Designing a minibinder against 4-diphosphocytidyl-2-C-methyl-D-erythritol kinase

The binder covers an exposed β-strand of the target and the short helix and loop that follow it. The strand offers backbone hydrogen bonds, while the neighboring surface mixes aliphatic side chains with aspartates. The target is 4-diphosphocytidyl-2-C-methyl-D-erythritol kinase from Actinomycetes, and the binder has 74 residues. All structures and binding effects described here are computed predictions, and none has been measured.

Target sequence: MILPAPTVHVRAPGKINLFFEVGALGADGYHDVASAYQAVSAYEDVWASASDDLTIEVTGSVDVAGVPLDARNLAVRAAQLVADEAGIDAGVHLRIVKGVPVAGGMGGGSADAAAALVACDALWGTGISPIRLRELAAELGADVPFALTGGTAIGLGRGDDLSPALARGRFDWVIVTSEDGLSTPAVFAALDAHRDDASLDIVPARRPMVDDAVLHALRAGDAHMLAASLRNDLQQAALALRPDLADLLETGRAAGALEGIVSGSGPTVAFLAAGPEAAIDLQIGLSAAGHVAHHVHGPVPGARVIHDD

Starting binder: MEETREYSFTLKISGSKHKFTFTINGHKFSADFDSDTGKLTIPSEDEIAALKASMSAEDAAVLQRFIDSVEELA

Predicted structure:
């Protein structure tokens, strides 16, 4: 009996940071962080099929400047990592459809990596445990473990030490993107420079932690409570590099957002709406002001195999 | 009537050799990169100009952003 060549389809979500606290710069050149992540309804789709070589095909937005074109592509690295872990000398063709805004702090590349890990594991039948798969994800990048997990979670360490957070109901967001990206290292460097220059040190020897107010708002499913607790330590640094984001934040509030926050290192801004109808009105208002605005909601599931009929 | 712009990017890895192919509305641009040597091979400026002349200005701008990204590998 001859069967069609198997193809595995995995969908993985982008994310926003509801809360981001950045610790002092460590002696190793890194910061400890505390983040609250929410997976949102902007998706990357990856199809994996058998091949003699490692190939990828990427389609979607015309903004190709943010898509890594070589071995630094996280989906390529993910496929290699699964093959190495399983001791397999096999190729794969990955077809990637990008639905998460590129270079916007929403983790599209991390979602691609998470989807590729799951797709290659399923395609090759490697039997890698969920715990081990999360460890491999952490090797690829700090945001990759969350793209596997989805939902709402707290990340400690470098953001990859995840614990689930209870979230009730649904939160509606309007995401505003821009064509120009921000370098994550540059945003962290700007934060560090700001802290040194102004003698604005964080409290000594304090590990970052997520505010209880965020956790309470998530458990309550209350958008007004959540709006009051949104915080991103990188926001001032992002605004220093991109002053136009300050005007955008004011515009979104004037258009009816409960609150706005820079997502991760930016330049994507997430505006929290009171509900789905308010999000529609907010998206219209931001679009009328000349912005590229997307209505999304969360939480949504992490990287998962999609079974089509 | 709304028309969908179609583009794709393909990367093929065979050992140290990487082949990039970008396609927009049937037009192709290809580049080769060797990760062992760091050598990037792309079409000449004349070949690129001819390719861009064969497509819309909008498509040529997208192609140029892809070319810029490939040149950053070197």
């Amino acid at each position: 009996m001859i069967l069609p060549a198997p193809t595995v389809h995995v969908r993985a979500p982008g994310k926003i940071n509801l809360f981001f606290e950045v610790g002092a710069l460590g002696a190793d050149g890194y910061h400890d962080v505390a983040s609250a992540y929410q997976a949102v309804s902007a998706y990357e789709d990856v199809w994996a099929s058998a091949s003699d070589d490692l190939t990828i095909e990427v389609t979607g937005s015309v903004d190709v400047a943010g898509v890594p074109l070589d071995a630094r592509n996280l989906a390529v690295r993910a496929a290699q990592l699964v093959a190495d872990e399983a001791g397999i000398d096999a190729g794969v063709h990955l077809r990637i459809v990008k639905g998460v805004p590129v270079a916007g702090g929403m983790g599209g590349g991390s979602a691609d990596a998470a989807a590729a890990l799951v797709a290659c594991d399923a395609l090759w039948g490697t039997g890698i445990s969920p715990i081990r798969l999360r460890e491999l994800a952490a090797e690829l990048g700090a945001d990759v473990p969350f793209a596997l997990t989805g939902g709402t979670a707290i990340g400690l360490g470098r953001g990859d030490d995840l614990s689930p957070a209870l979230a009730r109901g649904r939160f509606d967001w309007v995401i505003v993107t821009s064509e120009d990206g921000l370098s994550t290292p540059a945003v962290f460097a700007a934060l560090d420079a700001h802290r040194d220059d102004a003698s604005l040190d964080i409290v000594p020897a304090r590990r970052p932690m997520v505010d209880d107010a965020v956790l309470h708002a998530l458990r309550a499913g209350d958008a007004h409570m959540l709006a009051a607790s949104l915080r991103n330590d990188l926001q001032q640094a992002a605004l220093a590099l991109r002053p136009d984001l300050a005007d955008l934040l004011e515009t979104g509030r004037a258009a009816g957002a409960l609150e706005g926050i820079v997502s991760g290192s930016g330049p994507t801004v997430a505006f929290l709406a009171a509900g789905p109808e308010a999000a529609i009105d907010l998206q219209i208002g931001l679009s009328a002001a000349g912005h590229v605005a997307h209505h999304v909601h969360g939480p949504v599931p992490g990287a998962r195999v999609i079974h089509d009929d | 009537m709304e028309e969908t712009r179609e583009y794709s990017f393909t990367l093929k890895i065979s050992g140290s050799k990487h082949k990039f192919t970008f396609t927009i509305n049937g037009h192709k641009f290809s580049a080769d990169f060797d990760s062992d040597t760091g050598k990037l091979t792309i079409p000449s400026e004349d070949e690129i100009a001819a390719l861009k002349a064969s497509m819309s200005a909008e498509d040529a701008a997208v192609l140029q952003r892809f070319i810029d990204s490939v040149e950053e590998l070197a």

At the outset, the binder's first strand pairs with the target strand at Leu54, Ile56 and Val58, and its second strand and second helix add side-chain contacts. Each variant makes one or more swaps in the binder and is compared with the working design, the best one so far.

1. Phe9Val and Ser69Asn come together. Binder Phe9 lies against target Ile56, Val58 and Leu69, and binder Ser69 touches target Leu69. Predicted binding is much stronger, and this variant becomes the working design. Val9 keeps the backbone hydrogen bond to target Val58 and now meets target Val64, while Asn69 hydrogen-bonds to the backbone of target Ala65 and Val67. A smaller, strand-favoring side chain and new polar anchors could both help, but their contributions cannot be separated.

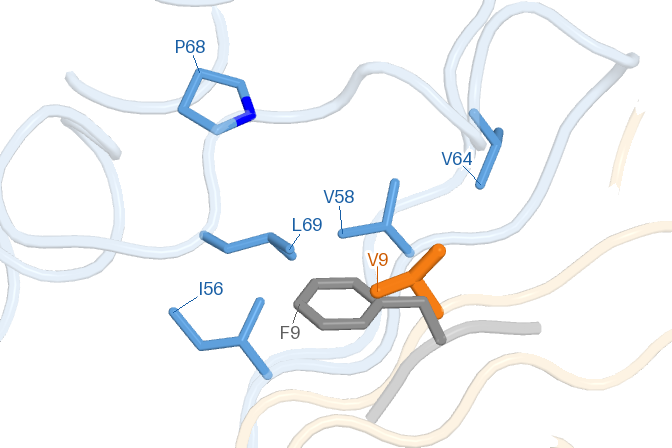
Phe9Val near target Ile56, Val58, Val64 and Leu69, with the old side chain gray, the new one orange and target residues blue. These views use one predicted model apiece and draw its polar contacts as dashes; the text follows the consensus of the predictions, so the two can differ.

2. Phe66Tyr adds a hydroxyl to a ring in the binder's second helix that rests on target Ala65 and Leu69. The swap is predicted to be strongly deleterious, so Phe66 stays. Tyrosine reaches the same two residues, and the contacts alone do not explain the drop. One possibility is that the hydroxyl is partly buried without a partner.

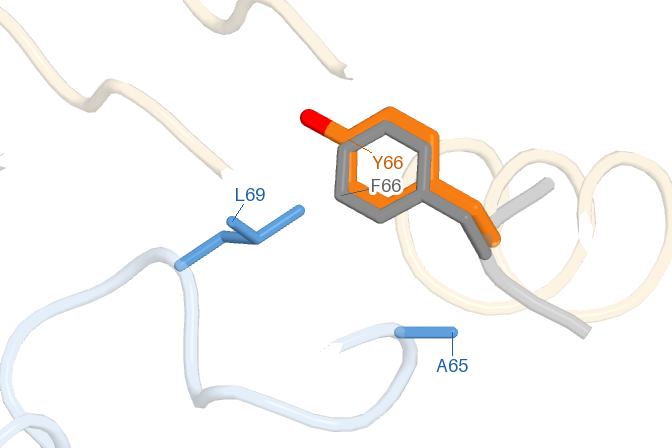
Phe66Tyr beside target Ala65 and Leu69.

3. Leu11Lys and Phe20Arg put positive charges in place of two binder side chains that touch target Leu69; Leu11 also makes a backbone hydrogen bond to target Ile56. By the model, this variant is far less likely to bind, and it is dropped. No reliable binding arrangement emerges, so new contacts cannot be described. Burying charge against a leucine is a plausible cause, though either swap could be responsible.

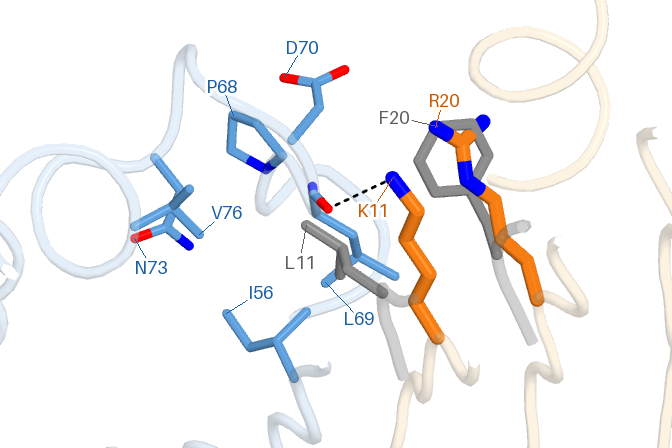
Leu11Lys and Phe20Arg, with target Ile56, Leu69, Asp70 and Val76.

4. Leu11Ile changes only the branching of the binder residue that pairs with target Ile56 and touches target Leu69. This is predicted to strengthen binding, and Ile11 enters the working design. The contacts are unchanged. Isoleucine's β-branching favors strand conformations, so it may steady the paired strand.

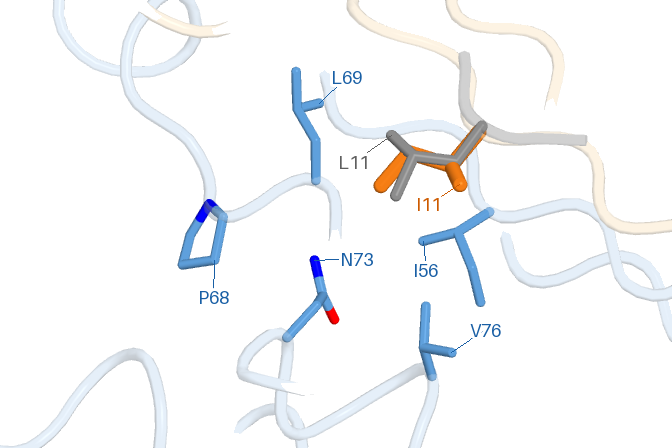
Leu11Ile near target Ile56, Leu69 and Val76.

5. Val62Leu, Phe66Leu and Asn69Gln all alter the second helix. Binder Val62 touches the target's own Val62, Phe66 covers target Ala65 and Leu69, and Asn69 bonds to the target backbone while touching Gly66 and Leu69. Predicted binding is weaker, and none of the swaps is kept. Leu62 shifts to target Ala65, Leu66 loses target Leu69, and Gln69 keeps the hydrogen bonds but leaves target Gly66. The helix probably fits less closely.

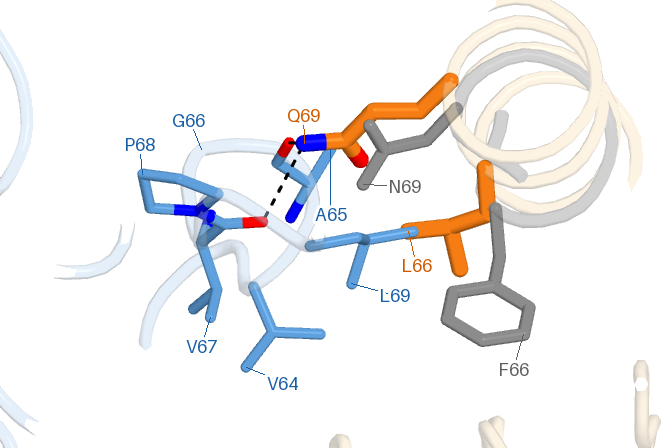
Asn69Gln and Phe66Leu along target Ala65, Gly66, Val67 and Leu69.

6. Thr10Gly, Phe20Tyr and Val62Asp span both binder strands and the second helix. Thr10 only grazes target Thr55, Ile56 and Glu57, while Phe20 touches target Leu69 and Val62 touches target Val62. The combination is predicted to be damaging and is set aside. Tyr20 has no lasting contact, Asp62 merely brushes target Ala65, and binder Tyr7 loses its backbone hydrogen bond to target Gly60. Glycine may loosen the strand, and the more polar replacements may give up hydrophobic packing.

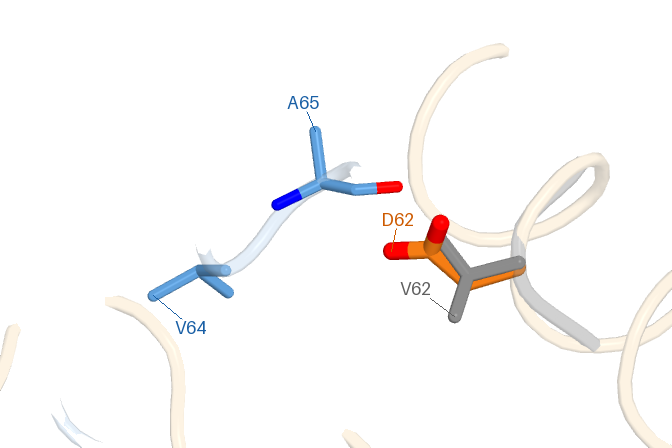
Val62Asp near target Val64 and Ala65, with the old binder laid onto the new pose.

7. Leu73Phe enlarges a binder helix residue that sits against target Asp70. The model makes this variant less likely to bind, so Leu73 remains. The ring touches target Leu69 as well as Asp70, but binder Phe66 loses its contact with Leu69. The added bulk may displace a useful neighbor.

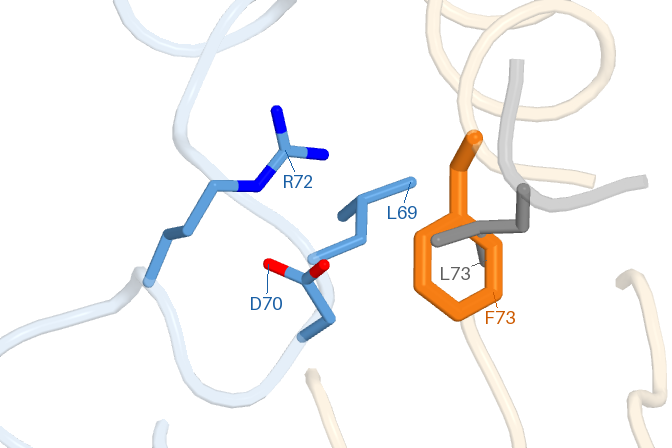
Leu73Phe beside target Leu69, Asp70 and Arg72.

8. Val62Thr and Asn69Gln change the binder residue touching target Val62 and the one bonded to the backbone of target Ala65 and Val67. The pair is predicted to weaken binding and is not carried forward. Thr62 retains its contact, while Gln69 again keeps the hydrogen bonds and loses target Gly66. The shorter asparagine may suit this site better, although glutamine is not tested alone and threonine's polarity could also matter.

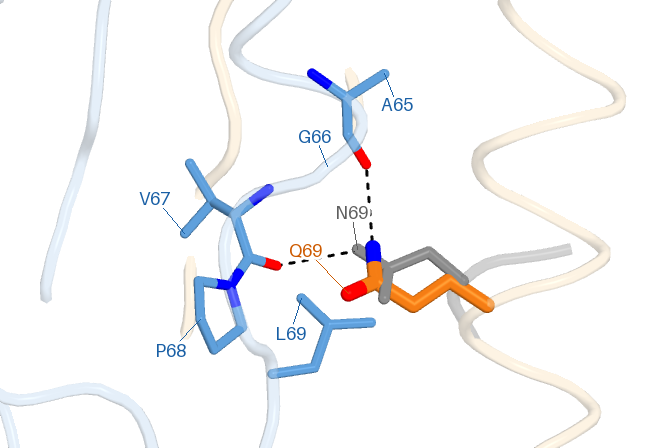
Asn69Gln near target Ala65, Gly66, Val67 and Leu69.

9. Phe66Tyr returns, now in a binder carrying Ile11, with the original ring still on target Ala65 and Leu69. The swap is predicted to be deleterious, and phenylalanine is retained. This time tyrosine touches only Ala65. Taken together, the two tyrosine variants suggest that this nonpolar site accommodates a hydroxyl poorly.

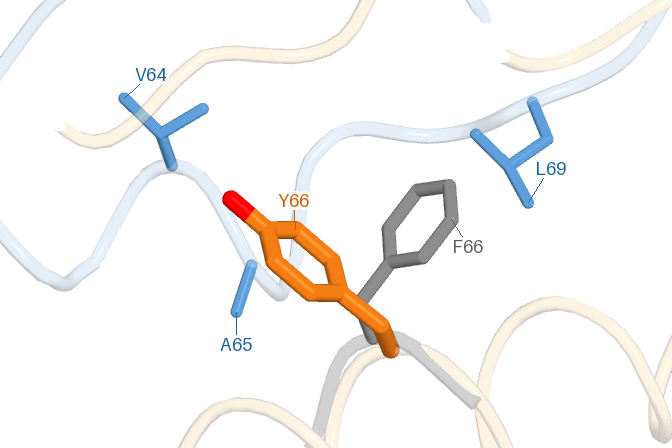
Phe66Tyr with target Val64, Ala65 and Leu69.

10. Ile13Glu introduces a negative charge where the binder's first strand pairs with target Leu54 and packs against Leu54 and Val76. Predicted binding is much weaker, so Ile13 stays. Glutamate keeps both interactions with Leu54 and gains a hydrogen bond to target Gln80, but loses Val76. The new bond probably cannot repay the lost packing and the cost of moving a carboxylate out of water.

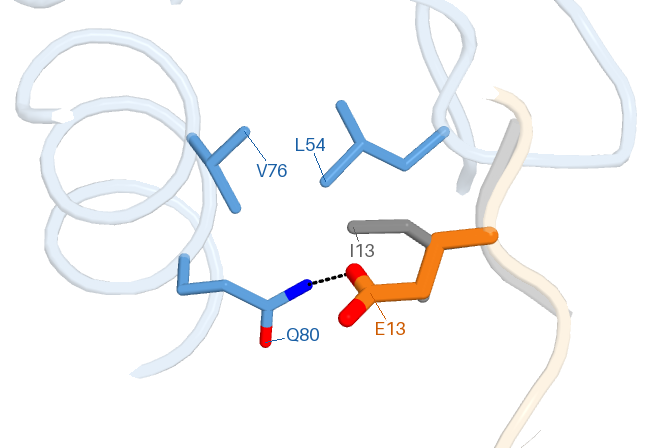
Ile13Glu among target Leu54, Val76 and Gln80.

11. Glu6Leu, Ser8Thr and Thr23Lys are made together. Binder Glu6, in the loop before the first strand, touches target Thr59; Ser8 only skims the target strand and Val64; and Thr23, in the second strand, makes no persistent contact. The set is predicted to be advantageous, and all three join the working design. Leu6 covers target Thr59 and Gly60, Thr8 meets target Glu57 and hydrogen-bonds to Thr59, and Lys23 stays clear of the target. A closer fit along the strand is a reasonable explanation, but no single swap can take the credit.

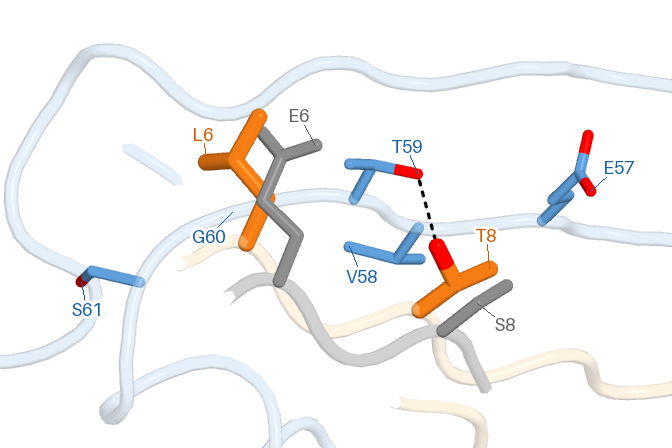
Ser8Thr and Glu6Leu along target Glu57, Thr59 and Gly60.

12. Glu58Gln removes a charge from a residue in the binder's second helix that has no regular contact with the target. The swap is predicted to be neutral, and the working design keeps Glu58. Glutamine makes no lasting contact either. The salt bridge from binder Arg65 to target Asp63 disappears, which suggests that it contributes little.

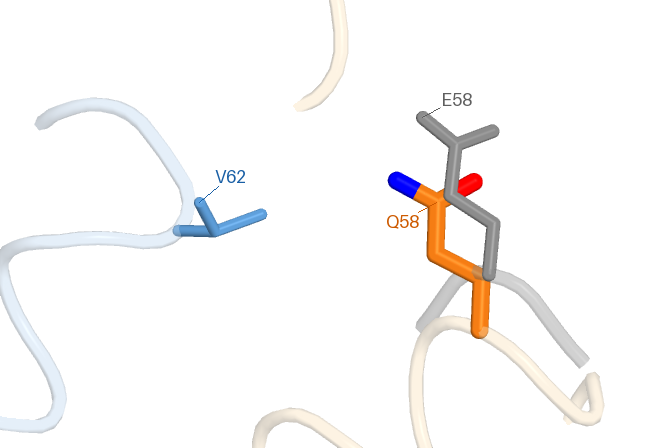
Glu58Gln with target Val62.

13. Ile11Met and Lys12Arg alter adjacent residues in the first strand. Binder Ile11 pairs with target Ile56 and touches target Leu69, while Lys12 lies against target Asp53 and forms a salt bridge with it. This variant is less likely to bind, by the model, and is discarded. Met11 keeps the same contacts, and Arg12 keeps the salt bridge but loses the packing. That loss, or the loss of β-branching at position 11, may account for the result.

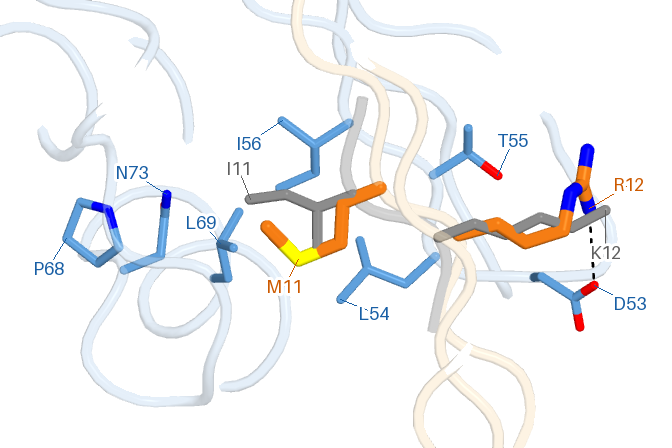
Ile11Met and Lys12Arg near target Asp53, Ile56 and Leu69.

14. Phe20Leu replaces the ring in the binder's second strand that touches target Leu69. The swap is predicted to be tolerated, with essentially no change, and Phe20 remains. Leucine preserves the contact, and binder His18 now touches target Asp70. A nonpolar side chain seems sufficient here, aromatic or not.

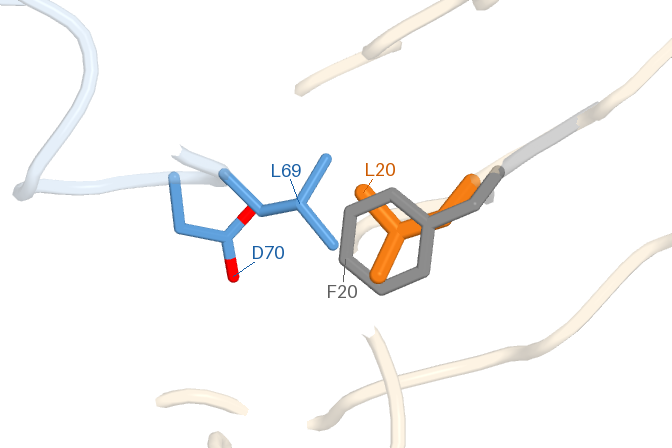
Phe20Leu beside target Leu69 and Asp70.

The best design overall is variant 11, which carries Glu6Leu, Ser8Thr, Phe9Val, Leu11Ile, Thr23Lys and Ser69Asn. It is predicted to bind far more strongly than the starting binder, and its interface is modelled with confidence.

Final binder: MEETRLYTVTIKISGSKHKFTFKINGHKFSADFDSDTGKLTIPSEDEIAALKASMSAEDAAVLQRFIDNVEELA

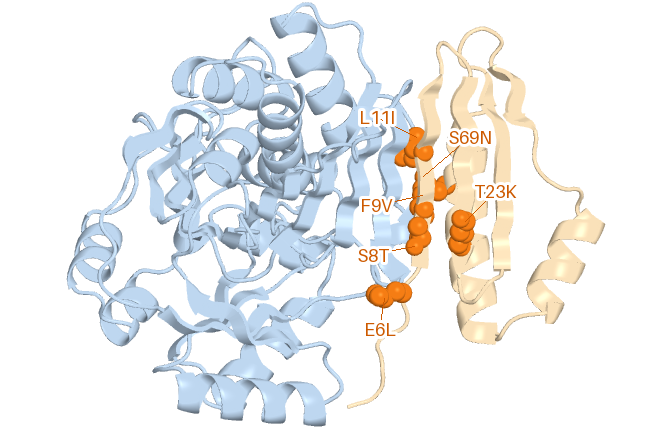
The final complex, with the target pale blue, the binder pale orange and side chains that differ from the start as orange spheres.

The predictions favor a binder strand whose residues 7, 9, 11 and 13 pair with target Gly60, Val58, Ile56 and Leu54. Along it they favor β-branched, nonpolar side chains: Val9, Ile11 and Ile13. Leu6 and Thr8 beside target Thr59, and Lys12 opposite target Asp53, complete this edge, although their individual effects are not isolated.

Target Leu69 is the hydrophobic center, surrounded by binder Ile11, Phe20, Phe66, Val70 and Leu73. The model prefers phenylalanine at 66 and leucine at 73, and accepts either at 20. It also favors designs with valine at binder position 62 and asparagine at 69, whose short amide reaches the backbone of target Ala65 and Val67. The changes to avoid, by these predictions, are charge against target Leu69 or Val76, a hydroxyl on the ring at 66 and extra bulk at 73.